# A minibinder against serotonin N-acetyltransferase

The target is serotonin N-acetyltransferase from Valvatida, possibly a single domain of the protein.

Target sequence: MASSSSTACIRRVSEQEVHAAWLLQAGLASEEETLPEGALQIRQKVAPDLFWGYFENGRLIGFVSGGKTSRSKMAVDAKFVHDPDGCTVCLHTLRVQPDYQGKGIETILIDHLLWYVEENLKGVNKVNLICHDKLVQFYEGLHFRCLGPSDVRLGSKQWFDMEYEVTHESTGFA

Starting binder, 70 residues: MSVKDMSLEELQVLAELLLEIIEANGGKVDAEHYSGPLKSYIRDAVDEIVKMEGVSEEDKEKLRNYKEQL

The predicted pose of the binder on its target:
């Protein structure tokens, strides 16, 4: 049997594709962590290797974005800070088109980003994020550890600090 | 990381994000963990933002004070 009839790939989101990422984010209701388009434009410029898209037939279906920080935990400045000398990657946004949710695309995007960090960002020892309680088990399945309630407040929801330990040792962990 | 590649719209957004961080920290600078390159980027951004007509004098003064403490 030939390969899939669709052309799916993961690649960096280009400057020209930021608008599509913003539309995908903005089209989701009740997103207290929604970034304005200009903030996504800045992220693409300062941290393009932490802004990845899942494309199907040239169409952006989902994306993940973040930056680096020297902080040990997520803080209020995570929305825009990218510290090139930071040892922690903070993921800010993970979005997938509603009709494509539940098909493993979120997992694919996170796995790709973790692989990229492990292979290319040797100074990074952690990947952190905050999530709603409903997503804690999802991230634990991706080998993040829940550190408990976050000090970050976005809207009325309780957020939880999640942490993935990056190990750059070449032995046994794969 | 360079301010020279930023549009006026992007500088306006960066100004708004910095002001949000300053307010969230109670007006205090919480940046002792920032690297030298990040501090330089922010200082350069504030230098451009304070030249912009779209930013109030009150906000420019907050950003100047932030820069001085950085």

The site spans two target stretches, Pro36 to Val46 and Ser70 to Asp85, each mixing helix with loop and hydrophobic side chains with charged ones. Below, target residues are labelled as such, and all others belong to the binder. All structures and binding effects are computed estimates that await experimental confirmation.

## The central loop and its flanking helices

The first variant changes Leu18 to Phe, Glu20 to Asn and Tyr34 to Leu. Leu18 and Glu20, in helix 1, have no stable target contact, while Tyr34, in the central loop, hydrogen-bonds to target Asp77. The model suggests these mutations may render the binder far less potent than the starting design. No reliable pose emerges. Leucine cannot supply the tyrosine's hydrogen bond, which may contribute.

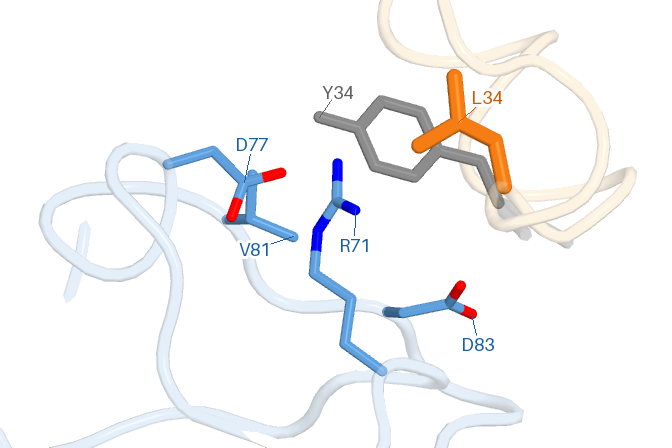
Tyr34 to Leu overlaid on the earlier pose near target Arg71, Asp77, Val81 and Asp83, with the old side chain gray, the new one orange and target residues blue. Here and below, any dashes link polar atoms that lie close in one sampled model; only those that persist from model to model count as bonds in the text.

Leu38 to Val alters a helix 2 residue resting against target Val81 and Asp83. Versus the starting design, this variant is predicted to be much the weaker binder. Its placement is uncertain; the shorter, beta-branched valine probably fits this surface poorly.

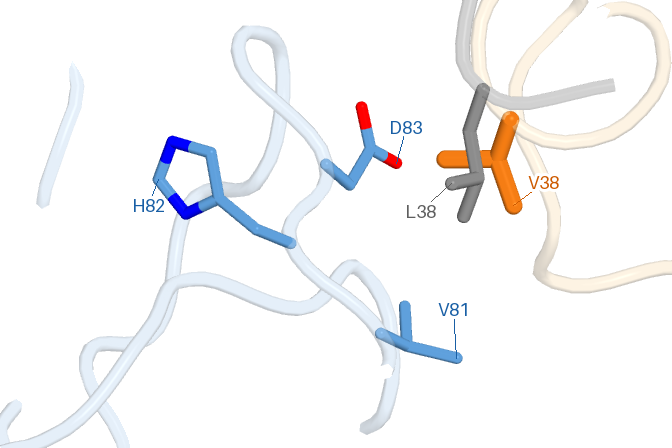
Leu38 to Val beside target Val81, His82 and Asp83.

Next come Leu17 to Gln and Ser40 to Lys. Leu17, in helix 1, lies against target Phe80, while Ser40, in helix 2, has no regular partner. Predicted binding worsens sharply, so the starting design stays. Without a dependable pose, contacts cannot explain the loss or assign it to either mutation.

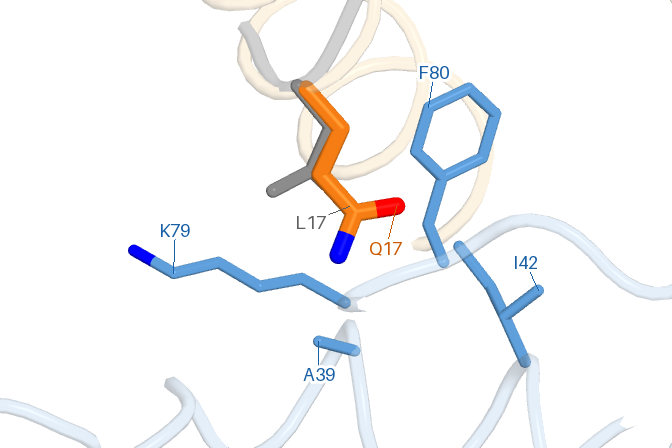
Leu17 to Gln overlaid on the earlier pose near target Ala39, Ile42 and Phe80.

## The N-terminal loop and helix 2

Another variant combines Met6 to Tyr, Pro37 to Ala and Ser40 to Lys. Met6, in the N-terminal loop, contacts target Ile42; in helix 2, Pro37 grazes target Pro84 and Asp85, and Ser40 is unengaged. The combination pushes computed binding upward and becomes the best design so far.

Tyr6 now lies against target Lys45, Ala37 against target Pro84 and Tyr41 against target Val46, while Lys40 finds no partner. Met1 loses target Val46 and Pro84, and Asp5 loses its backbone hydrogen bond to target Lys45. Helix 2 may sit more snugly, though no single mutation can take the credit.

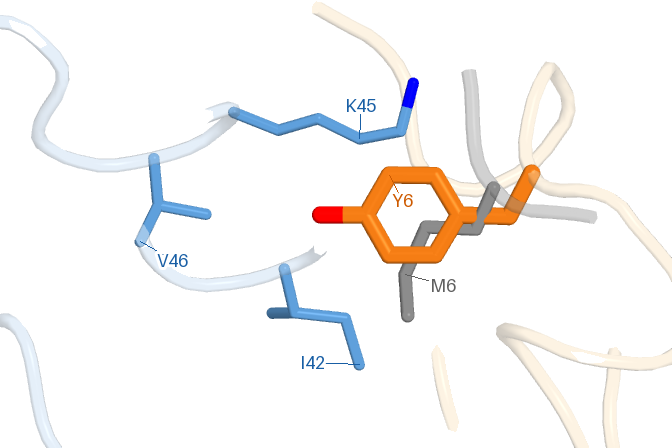
Met6 to Tyr beside target Ile42, Lys45 and Val46.

## The face toward target Arg71 through Asp83

On this new background, Ala24 goes to Ile, Asp30 to Tyr and Tyr34 to Arg. Ala24, in helix 1, touches target Val76. In the loop, Asp30 makes a salt bridge and a backbone hydrogen bond with target Arg71, and Tyr34 bonds to target Asp77 and touches target Val81. Modelled affinity trails far behind that of the best design so far. No convincing complex forms, perhaps because removing an acid and adding a base is unfavorable near target Arg71.

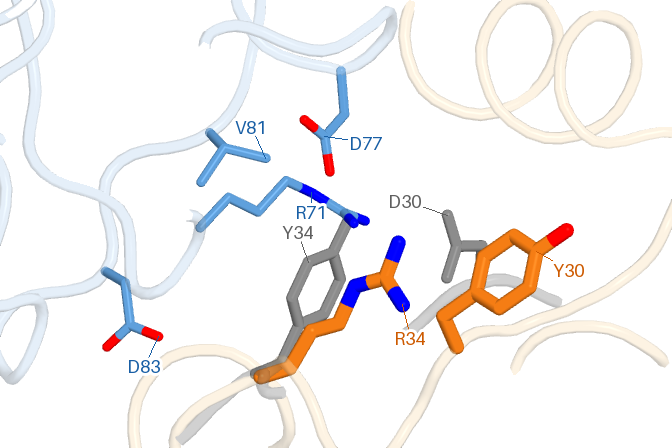
Tyr34 to Arg and Asp30 to Tyr overlaid on the earlier pose near target Arg71, Asp77 and Val81.

Glu20 to Gln, Asp30 to Glu and Tyr34 to Ile change an unengaged helix position and the same loop partners of target Arg71 and Asp77. In the computational screen, they are predicted to weaken binding greatly. The pose is unresolved. Position 30 keeps its charge, so side-chain length or the missing tyrosine may matter.

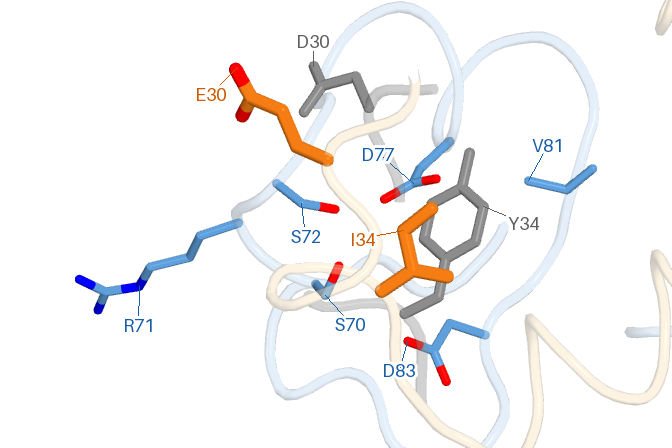
Tyr34 to Ile and Asp30 to Glu near target Arg71, Asp77 and Val81.

Leu38 to Ala trims a side chain that currently contacts target Asp83. By prediction, this may leave the binder far less potent than the best design so far. Ala38 still touches that aspartate, and Tyr34 gains packing against target Asp77, so the contacts alone do not explain the drop. As with valine, lost hydrophobic bulk is a plausible cause.

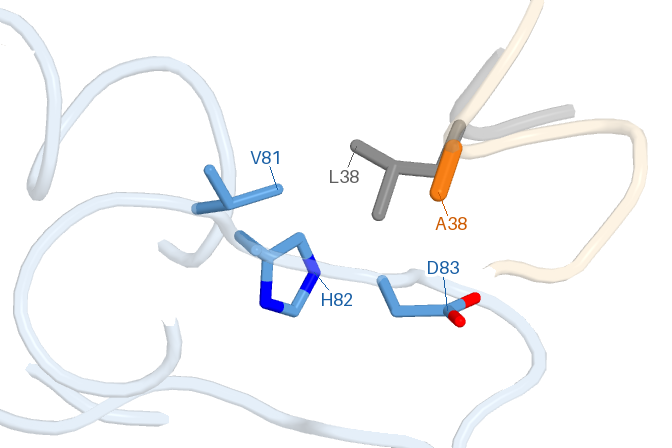
Leu38 to Ala beside target Val81, His82 and Asp83.

The next variant carries Glu20 to Tyr, Asn25 to Met and Asp30 to Tyr. Glu20 has no steady partner, Asn25 in helix 1 brushes target Val76, and Asp30 pairs with target Arg71. Against the best design so far, it is expected to be the weaker binder. Tyr20 reaches target Val76 and Phe80, and Met25 skims target Arg71 and Asp77, but Tyr30 holds no contact. Losing the bonds to the arginine probably outweighs the added packing.

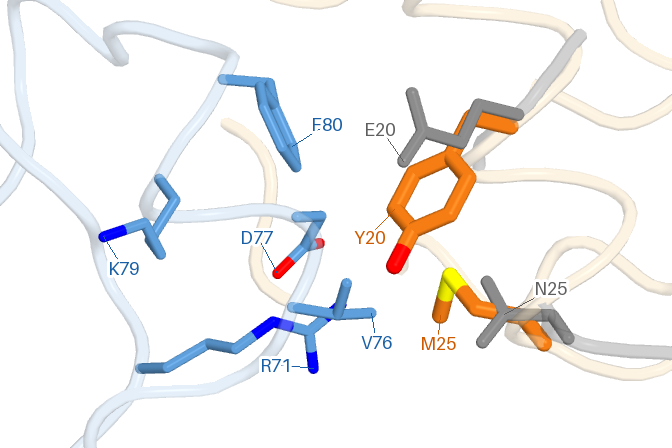
Glu20 to Tyr and Asn25 to Met near target Arg71, Val76, Asp77 and Phe80.

Ile21 to Lys, Asp30 to Gln and Ile42 to Lys come together. The binder's Ile21 (helix 1) and Ile42 (helix 2) both meet target Phe80; Ile21 also touches target Asp77, and Asp30 holds target Arg71. Computed binding worsens severely, with no trustworthy pose. Burying lysines against an aromatic patch and removing the salt bridge could both be costly.

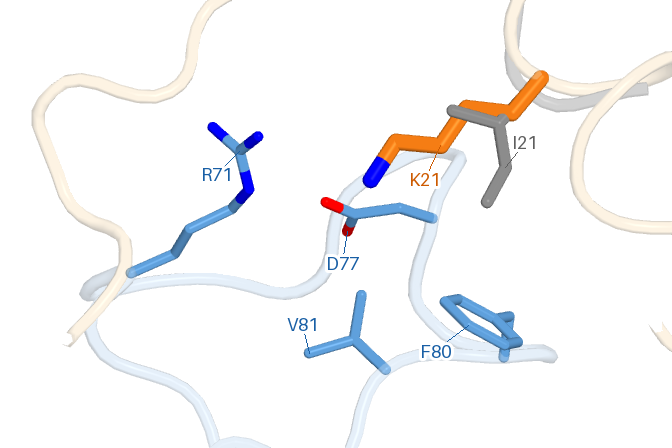
Ile21 to Lys overlaid on the earlier pose near target Asp77, Phe80 and Val81.

## Helix 1 and its neighbors across the site

Glu10 to Gln neutralizes a helix 1 residue that lies along target Lys45 and forms a salt bridge with it. The mutation pushes predicted binding upward and is carried forward. Gln10 hydrogen-bonds to target Gln41 and rests on target Ile42, which Tyr6 now also reaches. A neutral amide is probably easier than a carboxylate to bury beside this hydrophobic residue.

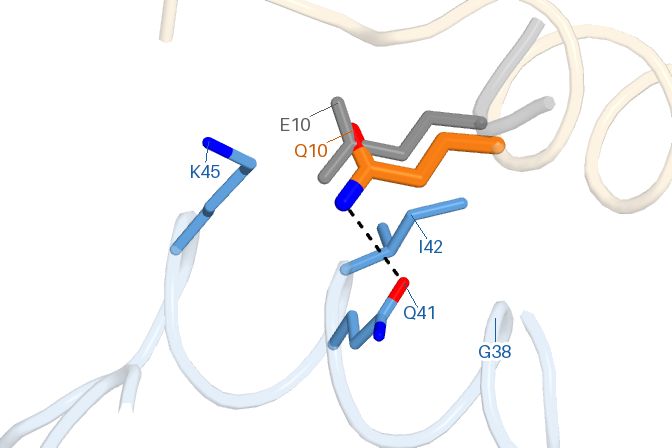
Glu10 to Gln near target Gly38, Gln41, Ile42 and Lys45.

Gln10 to Asp and Tyr34 to Glu replace the hydrogen-bond partners of target Gln41 and Asp77, which also touch target Ile42 and Val81, respectively. Their computed affinity falls far short of that of the best design so far. No pose is reliable. Asp10 may be too short and charged, and Glu34 may repel target Asp77.

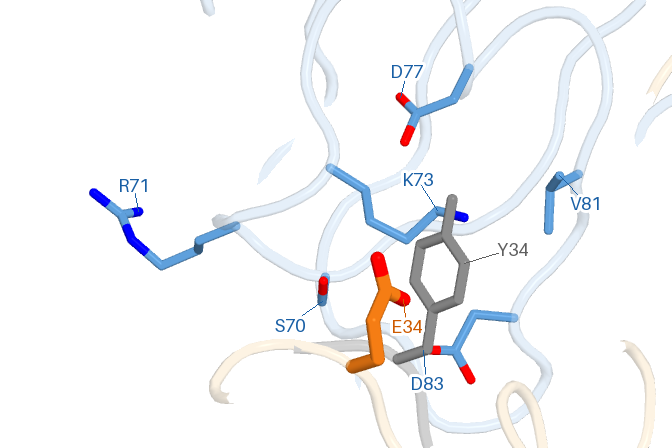
Tyr34 to Glu near target Arg71, Asp77, Val81 and Asp83.

Leu17 to Gln returns, now with Glu20 to Met. Leu17 contacts target Phe80, while Glu20 remains unengaged. The pair is predicted to strengthen binding, and both mutations are kept. Gln17 and Met20 both lie against target Phe80, and Ile21 gains target Val76 and Val81. Methionine plausibly extends the hydrophobic contact, although its effect is not isolated. Gln17 also appeared in a variant with much weaker predicted binding, so its value may depend on context.

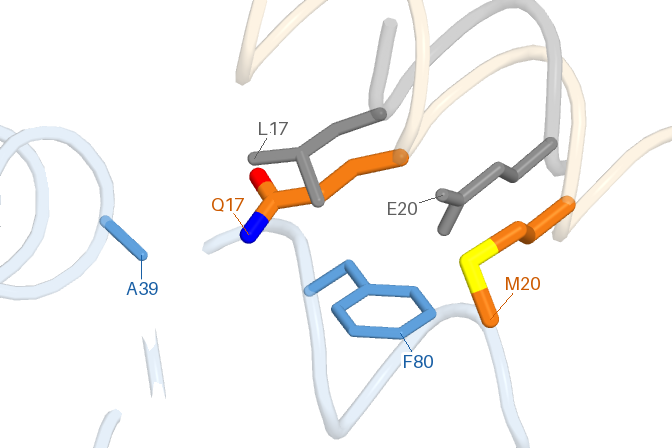
Leu17 to Gln and Glu20 to Met beside target Ala39 and Phe80.

Gln17 to Ala, Asp30 to Asn and Ser35 to Leu follow. Gln17 touches target Phe80 and Asp30 pairs with target Arg71; Ser35, in the loop, makes backbone and side-chain hydrogen bonds to target Asp83 and touches target Asp85. The model indicates these may render the binder far less potent than the best design so far. It finds no clear pose, and lost packing, charge or the serine hydroxyl could each contribute.

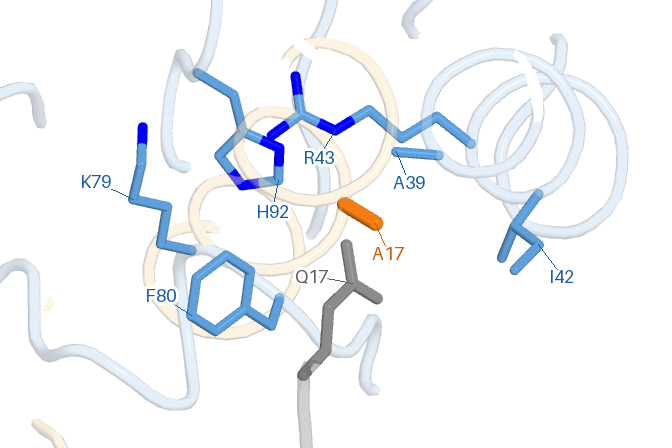
Gln17 to Ala overlaid on the earlier pose near target Ala39, Ile42 and Phe80.

Leu18 to Ile alters a residue that only grazes target Val81. Versus the best design so far, this variant is predicted to be about as good a binder, and Leu18 stays. Ile18 has no lasting contact, consistent with a conservative swap at the interface's edge.

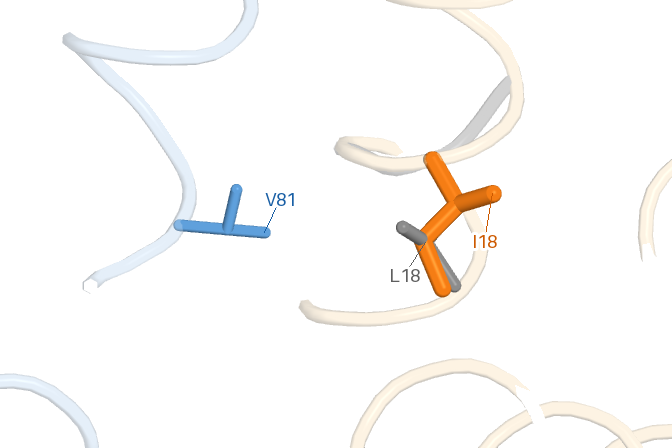
Leu18 to Ile near target Val81.

Val13 to Glu is paired with Leu38 to Ile. Val13, in helix 1, nestles against target Pro36, Gly38 and Ala39, while Leu38 meets target Val81 and Asp83. Modelled binding worsens greatly, and the binder's placement is uncertain. Glutamate probably suits the small nonpolar patch poorly, and isoleucine may not reproduce leucine's fit.

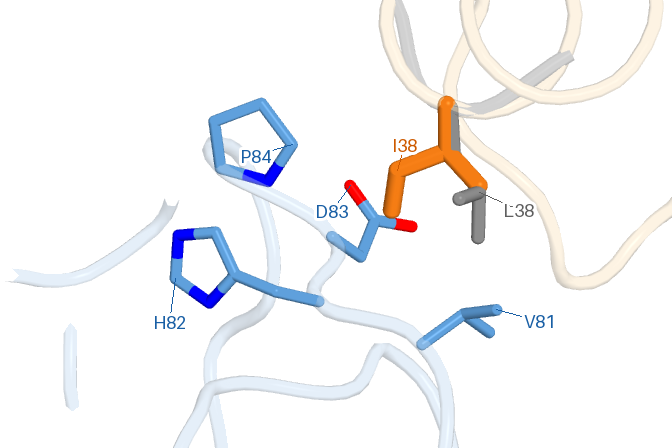
Leu38 to Ile overlaid on the earlier pose near target Val81, His82, Asp83 and Pro84.

## The whole interface

The overall best design carries Met6 to Tyr, Glu10 to Gln, Leu17 to Gln, Glu20 to Met, Pro37 to Ala and Ser40 to Lys. It is predicted to bind far better than the start, with a confidently modelled interface.

Final sequence: MSVKDYSLEQLQVLAEQLLMIIEANGGKVDAEHYSGALKKYIRDAVDEIVKMEGVSEEDKEKLRNYKEQL

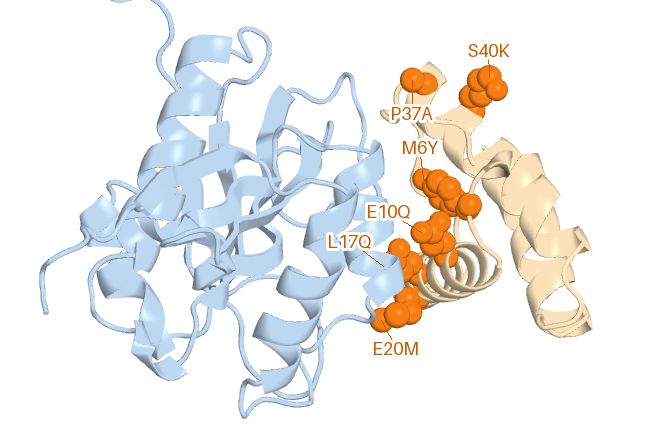
The final complex, with the target pale blue, the binder pale orange and side chains that differ from the start as orange spheres.

The predictions most directly favor leucine at position 38, against target Val81 and Asp83, and neutral glutamine at position 10, beside target Gln41 and Ile42, since single mutations test both. Combined mutations and contacts suggest covering target Phe80 and Val76 with uncharged, mostly hydrophobic residues: Gln17, Met20, Ile21 and Ala24. They also favor aromatic Tyr6 along target Lys45, nonpolar Val13 by target Ala39 and small Ala37 against target Pro84.

In the central loop, the predictions favor keeping acidic Asp30 for target Arg71 and the hydroxyl-bearing Tyr34 and Ser35 for target Asp77 and Asp83, although none is mutated alone. They disfavor shortening Leu38 and, less directly, replacing those loop residues or placing charges against the target's hydrophobic patches.